# Shaping a nanobody against a Paenibacillus stress protein

The target was a Paenibacillus stress protein, or possibly one domain of it: MYEHLVLLKVKDSFTAEQREETVKKALAFKEEVPGILGISAGVIETENPQHKQGFALALRLTFEDKQACLHYDAHPAHQAFLKEVGPYIEEIIIADYPF

The starting binder was a 120-residue nanobody: QVQLVESGGGLVQPGGSLRLSCAASGFTLSDNAMSWVRQAPGEGFEWVSSILWNGVVIDGDSAKGRFTTSRDDAKNTLYLQMSNLQPEDTGVYYCATAKGFTIRGRYDSWGQGTQVTVSS

Every structure and outcome here was computed, and none was measured at the bench. Residues are numbered sequentially, without an antibody scheme.

The nanobody sat mainly with CDR2 against helical parts of the target. Its Leu52 rested on target Leu82, Val56 on Gln79 and Lys83, and Ile58 on Gly86 and Pro87. Binder Asn54 hydrogen-bonded to the backbone of target Asp73, while Trp53 reached Ile92 on a target strand. In CDR3, Ile103 lay against target Gly86, and Arg104 leaned on Pro87 while its backbone bonded to Lys11. This design served as the first lead.

## 1. L52V and I103L

Per the model, L52V with I103L probably impaired recognition severely. Binder Leu52 and Ile103 had touched target Leu82 and Gly86, respectively, and the candidate could not be placed reliably. Valine may have been too short, though neither swap was isolated.

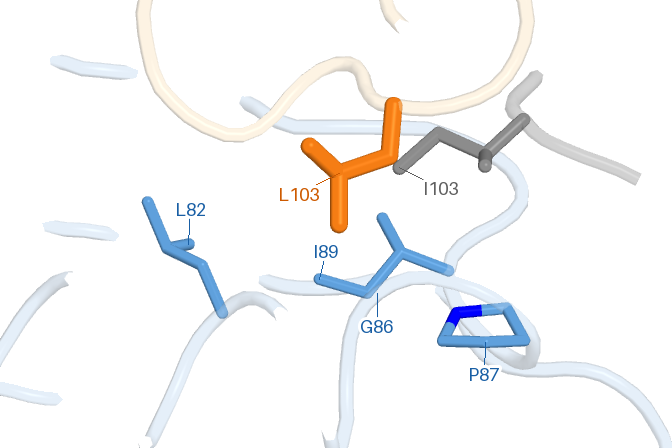
I103L near target Gly86, Pro87 and Ile89, with the old side chain gray, the new one orange and target residues blue. Only one of the repeated predictions is pictured each time, with dashes for its possible hydrogen bonds; the text goes by what most predictions agree on, which may be fewer bonds.

## 2. V57Y and I58M

The V57Y, I58M candidate was predicted to perform worse than the current lead. In CDR2, Val57 had grazed target Lys83, and Ile58 had covered Gly86 and Pro87. No convincing pose emerged, perhaps because longer side chains fitted poorly against that helix.

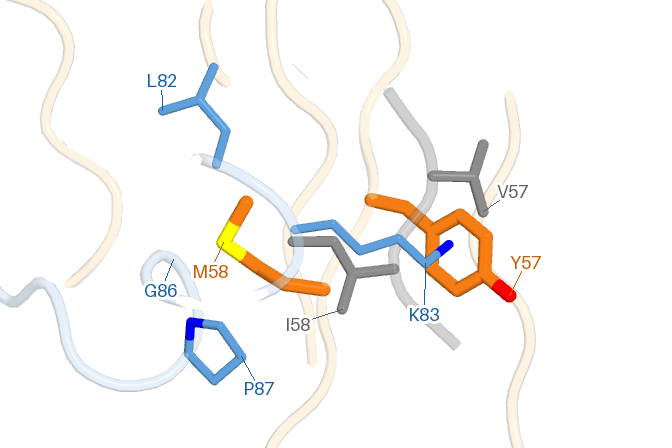
I58M and V57Y beside target Lys83, Gly86 and Pro87.

## 3. N54G, V56T and R104Y

Computed affinity after N54G, V56T and R104Y came out lower. The swaps removed the binder amide that had bonded to target Asp73, added polarity beside Gln79 and Lys83, and replaced the arginine on Pro87. With the new pose uncertain, their effects could not be separated.

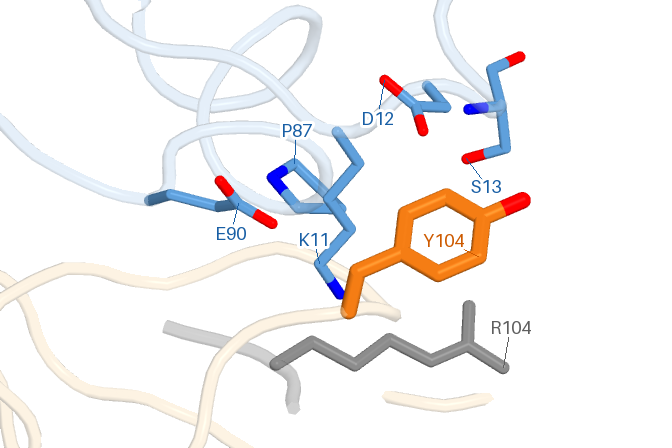
R104Y overlaid on the earlier pose, near target Lys11 and Pro87.

## 4. L52D, G100S and F101Y

In the model, L52D, G100S and F101Y probably weakened recognition greatly. CDR3 residues Gly100 and Phe101 had only brushed target Ile92, whereas binder Leu52 had packed against Leu82. A carboxylate beside that hydrophobic residue would plausibly be costly, but no dependable pose showed this.

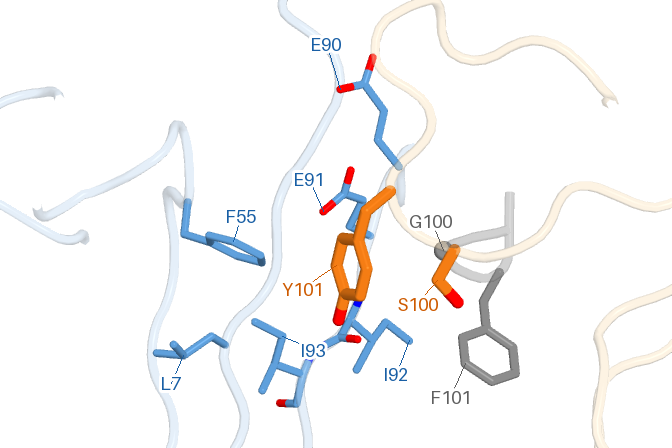
F101Y and G100S overlaid on the earlier pose, near target Glu91 and Ile92.

## 5. W53R, F101Y and T102K

With W53R, F101Y and T102K, predicted performance fell far below the current lead. Binder Trp53 had rested on target Ile92, while Phe101 and Thr102 had skimmed the same strand. Trading an indole for a charge may have spoiled that packing; the new arrangement was unresolved.

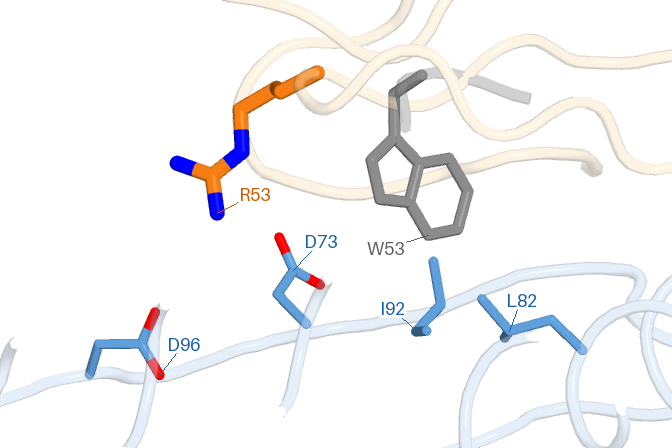
W53R among target Asp73, Leu82 and Ile92.

## 6. I58Y and I103L

Expected affinity following I58Y and I103L dropped sharply. Both binder isoleucines had met target Gly86, and the candidate found no clear position. Glycine lets a partner approach the helix closely, so tyrosine at binder position 58 may have been too bulky.

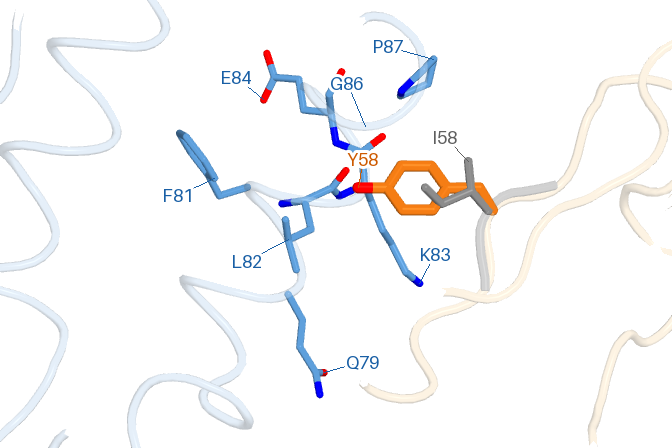
I58Y overlaid on the earlier pose, near target Lys83, Gly86 and Pro87.

## 7. K99R, G100R and R104T

Per the model, K99R, G100R and R104T probably enhanced recognition greatly, and this candidate became the current lead. Where binder Gly100 had offered almost nothing, Arg100 lay against target Phe55 and formed a salt bridge with Glu91, despite the like charge of Lys9 nearby. Binder Thr104 gave up the backbone bond to target Lys11 but packed against Lys11 and Pro87, bonding to the Ile89 backbone through its own backbone and hydroxyl. Binder Arg99 made no lasting contact.

The backbones of binder Phe101 and Ile103 now paired with target Ile92 and Glu90, and binder Trp53 shifted its packing from Ile92 to Asp73. CDR3 seemed to have settled along the strand, though no single swap could take the credit.

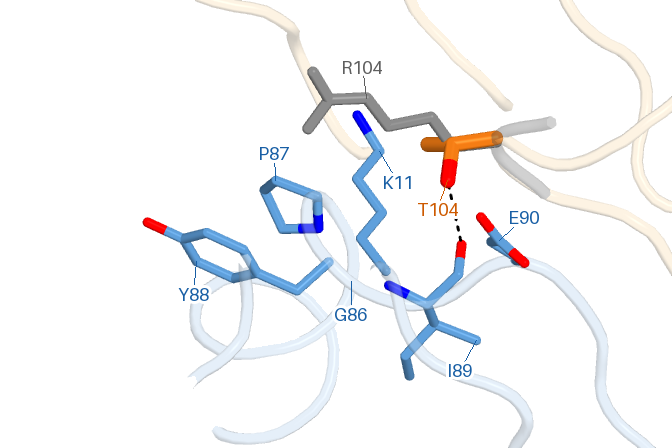
R104T near target Lys11, Pro87 and Ile89, with the old binder overlaid on the new pose.

## 8. L52I, R100S and G105L

The L52I, R100S, G105L candidate fared far worse than the current lead in prediction, with no trustworthy pose. Serine could not reproduce the salt bridge to target Glu91. Leucine may also have disturbed binder Gly105's backbone pairing with target Glu90, and isoleucine the fit on Leu82.

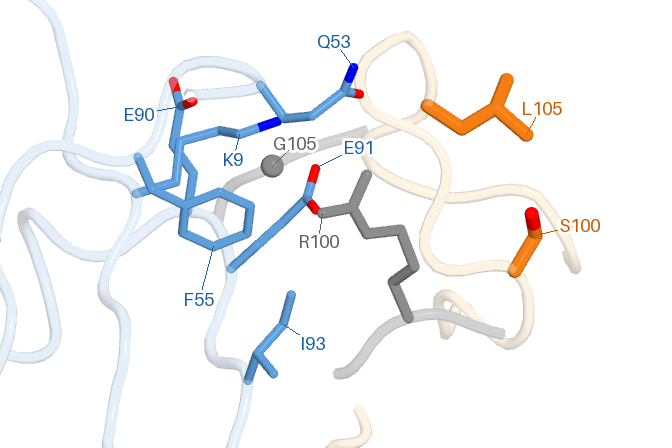
G105L and R100S overlaid on the earlier pose, near target Glu90 and Glu91.

## 9. W53M, T102N and T104W

Modelled affinity after W53M, T102N and T104W was much lower. Binder Trp53 had bonded to target Asp73 and touched Ile94, while Thr102 had scarcely engaged. The pose was uncertain, but methionine lacks the indole's hydrogen-bond donor, and tryptophan lacks the hydroxyl that had held target Ile89.

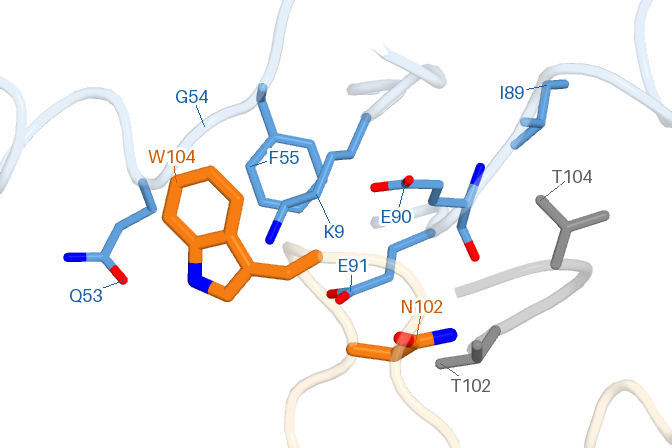
T104W and T102N overlaid on the earlier pose, near target Ile89, Glu90 and Glu91.

## 10. V56Y, R100Y and I103Y

By the model's estimate, V56Y, R100Y and I103Y probably damaged recognition badly. Binder Val56 had nestled among target Gln79, Leu82 and Lys83, and Ile103 against Ile89. Crowding there, or losing the salt bridge to target Glu91, could explain why no firm pose appeared.

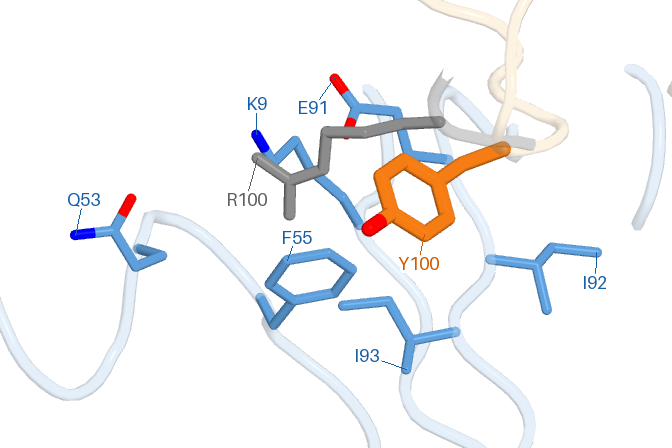
R100Y overlaid on the earlier pose, near target Lys9, Phe55 and Glu91.

## 11. N54K and I103L

The N54K, I103L candidate was predicted to trail the current lead. Binder Lys54 exchanged asparagine's hydrogen bonds to target Asp73 for a salt bridge, while Leu103 kept the contacts with Ile89 and Glu90. However, binder Leu52 and Val56 came off target Leu82, and Trp53 stopped packing against Asp73. The new charge pair apparently did not repay a looser CDR2.

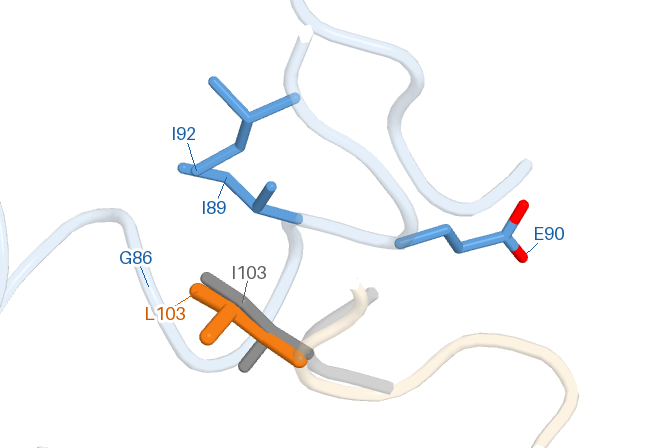
I103L beside target Gly86, Ile89 and Glu90.

## 12. L52N, T102V and T104V

Predicted affinity following L52N, T102V and T104V fell steeply, and the placement was unreliable. Valine matched binder Thr104 in shape but lacked its hydroxyl for target Ile89, while asparagine brought polarity to the Leu82 contact. Either could have mattered.

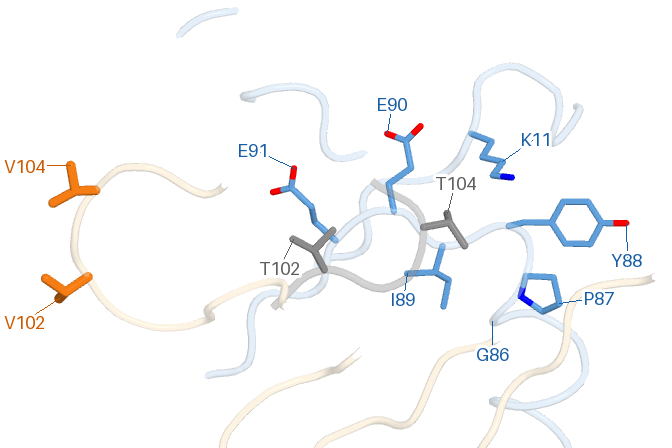
T104V and T102V overlaid on the earlier pose, near target Lys11, Ile89 and Glu90.

## 13. I58V and F101Y

Per the model, I58V with F101Y probably improved recognition, and both swaps were carried forward. Binder Val58 still covered target Gly86 and Pro87, and Tyr101 retained the packing and backbone bond with Ile92. Binder Trp53 gained contact with target Leu82. The smaller valine may have let CDR2 settle better, but such similar contacts explained little.

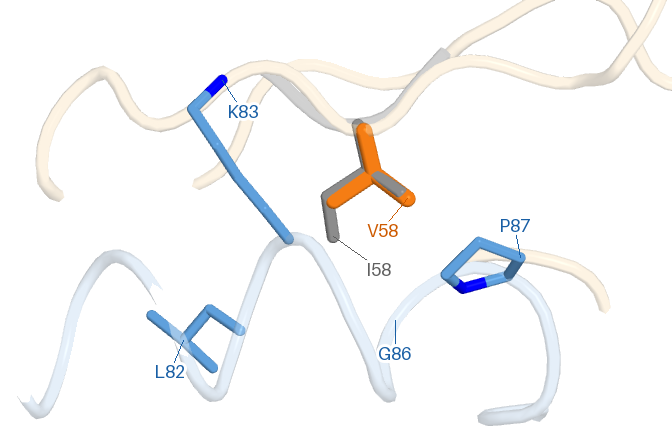
I58V beside target Gly86 and Pro87.

## 14. L29I, N32S and A33V

The L29I, N32S, A33V candidate outperformed the current lead in prediction and replaced it. None of these CDR1 positions held the target steadily, before or after. Elsewhere, binder Trp53 moved from target Leu82 to Ile92, Asn54 gained packing on Asp73, Arg100 reached Ile93, and Ile103 left Ile92. The benefit was presumably indirect, through the neighbouring loops.

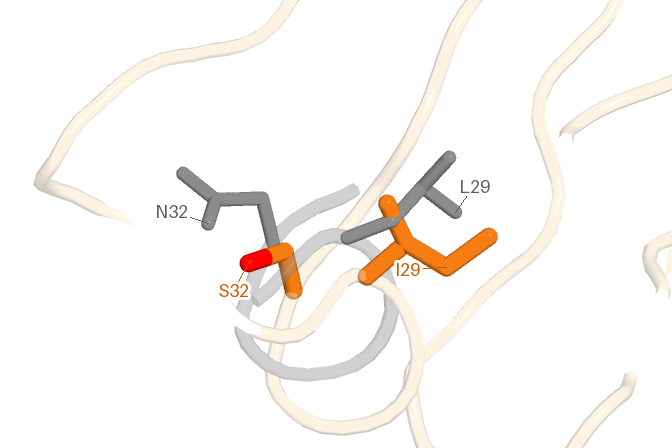
L29I and N32S, with no target residue near enough to draw.

## 15. L52F, T102L and T104D

Computed affinity after L52F, T102L and T104D turned out far lower, without a credible pose. Phenylalanine may have overfilled the contact with target Leu82. Replacing binder Thr104 also removed the hydroxyl bonded to target Ile89 and put negative charge near Glu90.

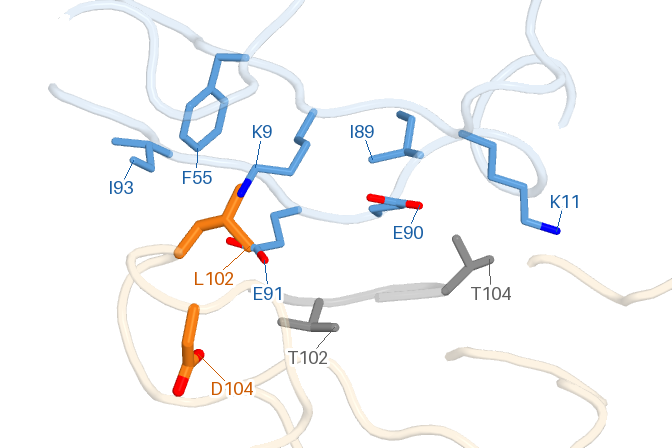
T104D and T102L overlaid on the earlier pose, near target Lys11, Ile89 and Glu90.

## 16. W53R, V57W and R100Y

In the model, W53R, V57W and R100Y probably reduced recognition drastically. Binder Trp53 had covered target Ile92 and Ile94, Val57's backbone had bonded to Lys83, and Arg100 had paired with Glu91. Losing the indole and the salt bridge seemed the likeliest cost, although the new geometry was unclear.

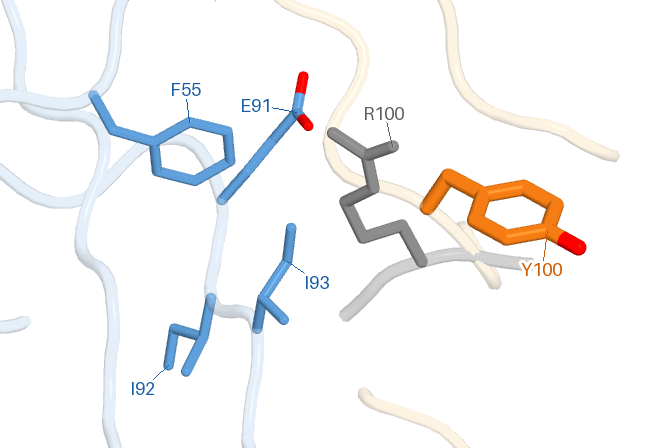
R100Y overlaid on the earlier pose, near target Glu91 and Ile93.

## 17. V56G and T104K

The V56G, T104K candidate was predicted to do far worse than the current lead and had no well-defined pose. Glycine left no side chain for target Gln79, Leu82 and Lys83, and lysine was probably too long to mimic threonine at the Ile89 backbone.

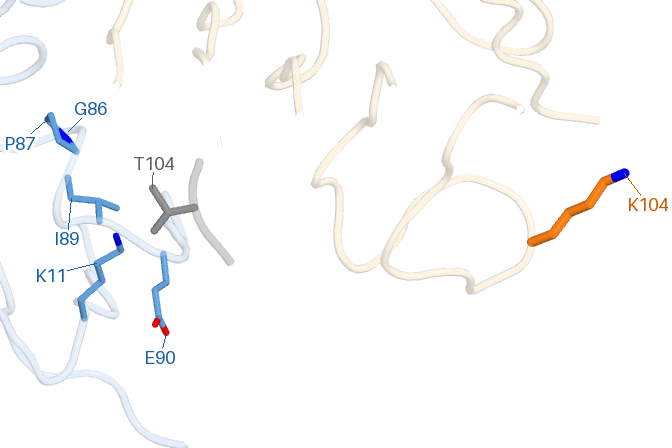
T104K overlaid on the earlier pose, near target Lys11, Pro87 and Ile89.

## The final design

The best design was candidate 14: QVQLVESGGGLVQPGGSLRLSCAASGFTISDSVMSWVRQAPGEGFEWVSSILWNGVVVDGDSAKGRFTTSRDDAKNTLYLQMSNLQPEDTGVYYCATARRYTITGRYDSWGQGTQVTVSS

It carried L29I, N32S, A33V, I58V, K99R, G100R, F101Y and R104T, and was predicted to bind far better than the start. Its confidently modelled interface also included framework Trp47 against target Pro87.

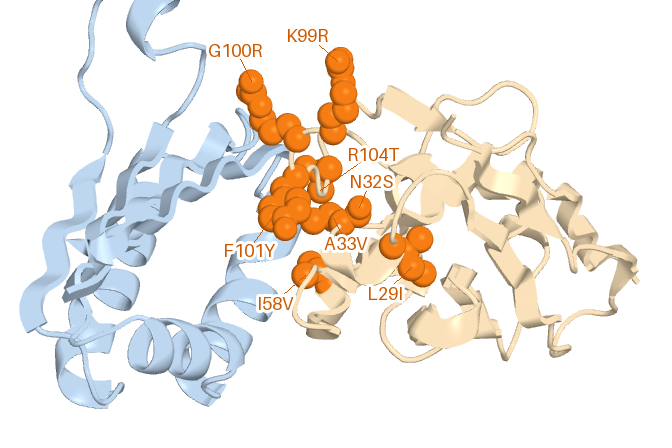
The final complex, with the target pale blue, the binder pale orange and side chains changed from the start as orange spheres.

## What this target wants

The predictions favored a CDR3 whose backbone, at positions 101 and 103 to 105, paired with target Ile89, Glu90 and Ile92. The preferred binder side chains were arginine at 100 for target Glu91, an aromatic at 101 over Ile92 and Ile94, isoleucine at 103, and threonine at 104 for the Ile89 backbone.

In CDR2 they favored Leu52 on target Leu82, Trp53 bridging Asp73 and the strand, Asn54 bonding to Asp73, and compact valines at 56 and 58 against the helix.

They argued against replacing binder Leu52, Trp53, Arg100 or Thr104, or adding bulk at 56 and 58. Because swaps always came in groups, each of these preferences remains an inference.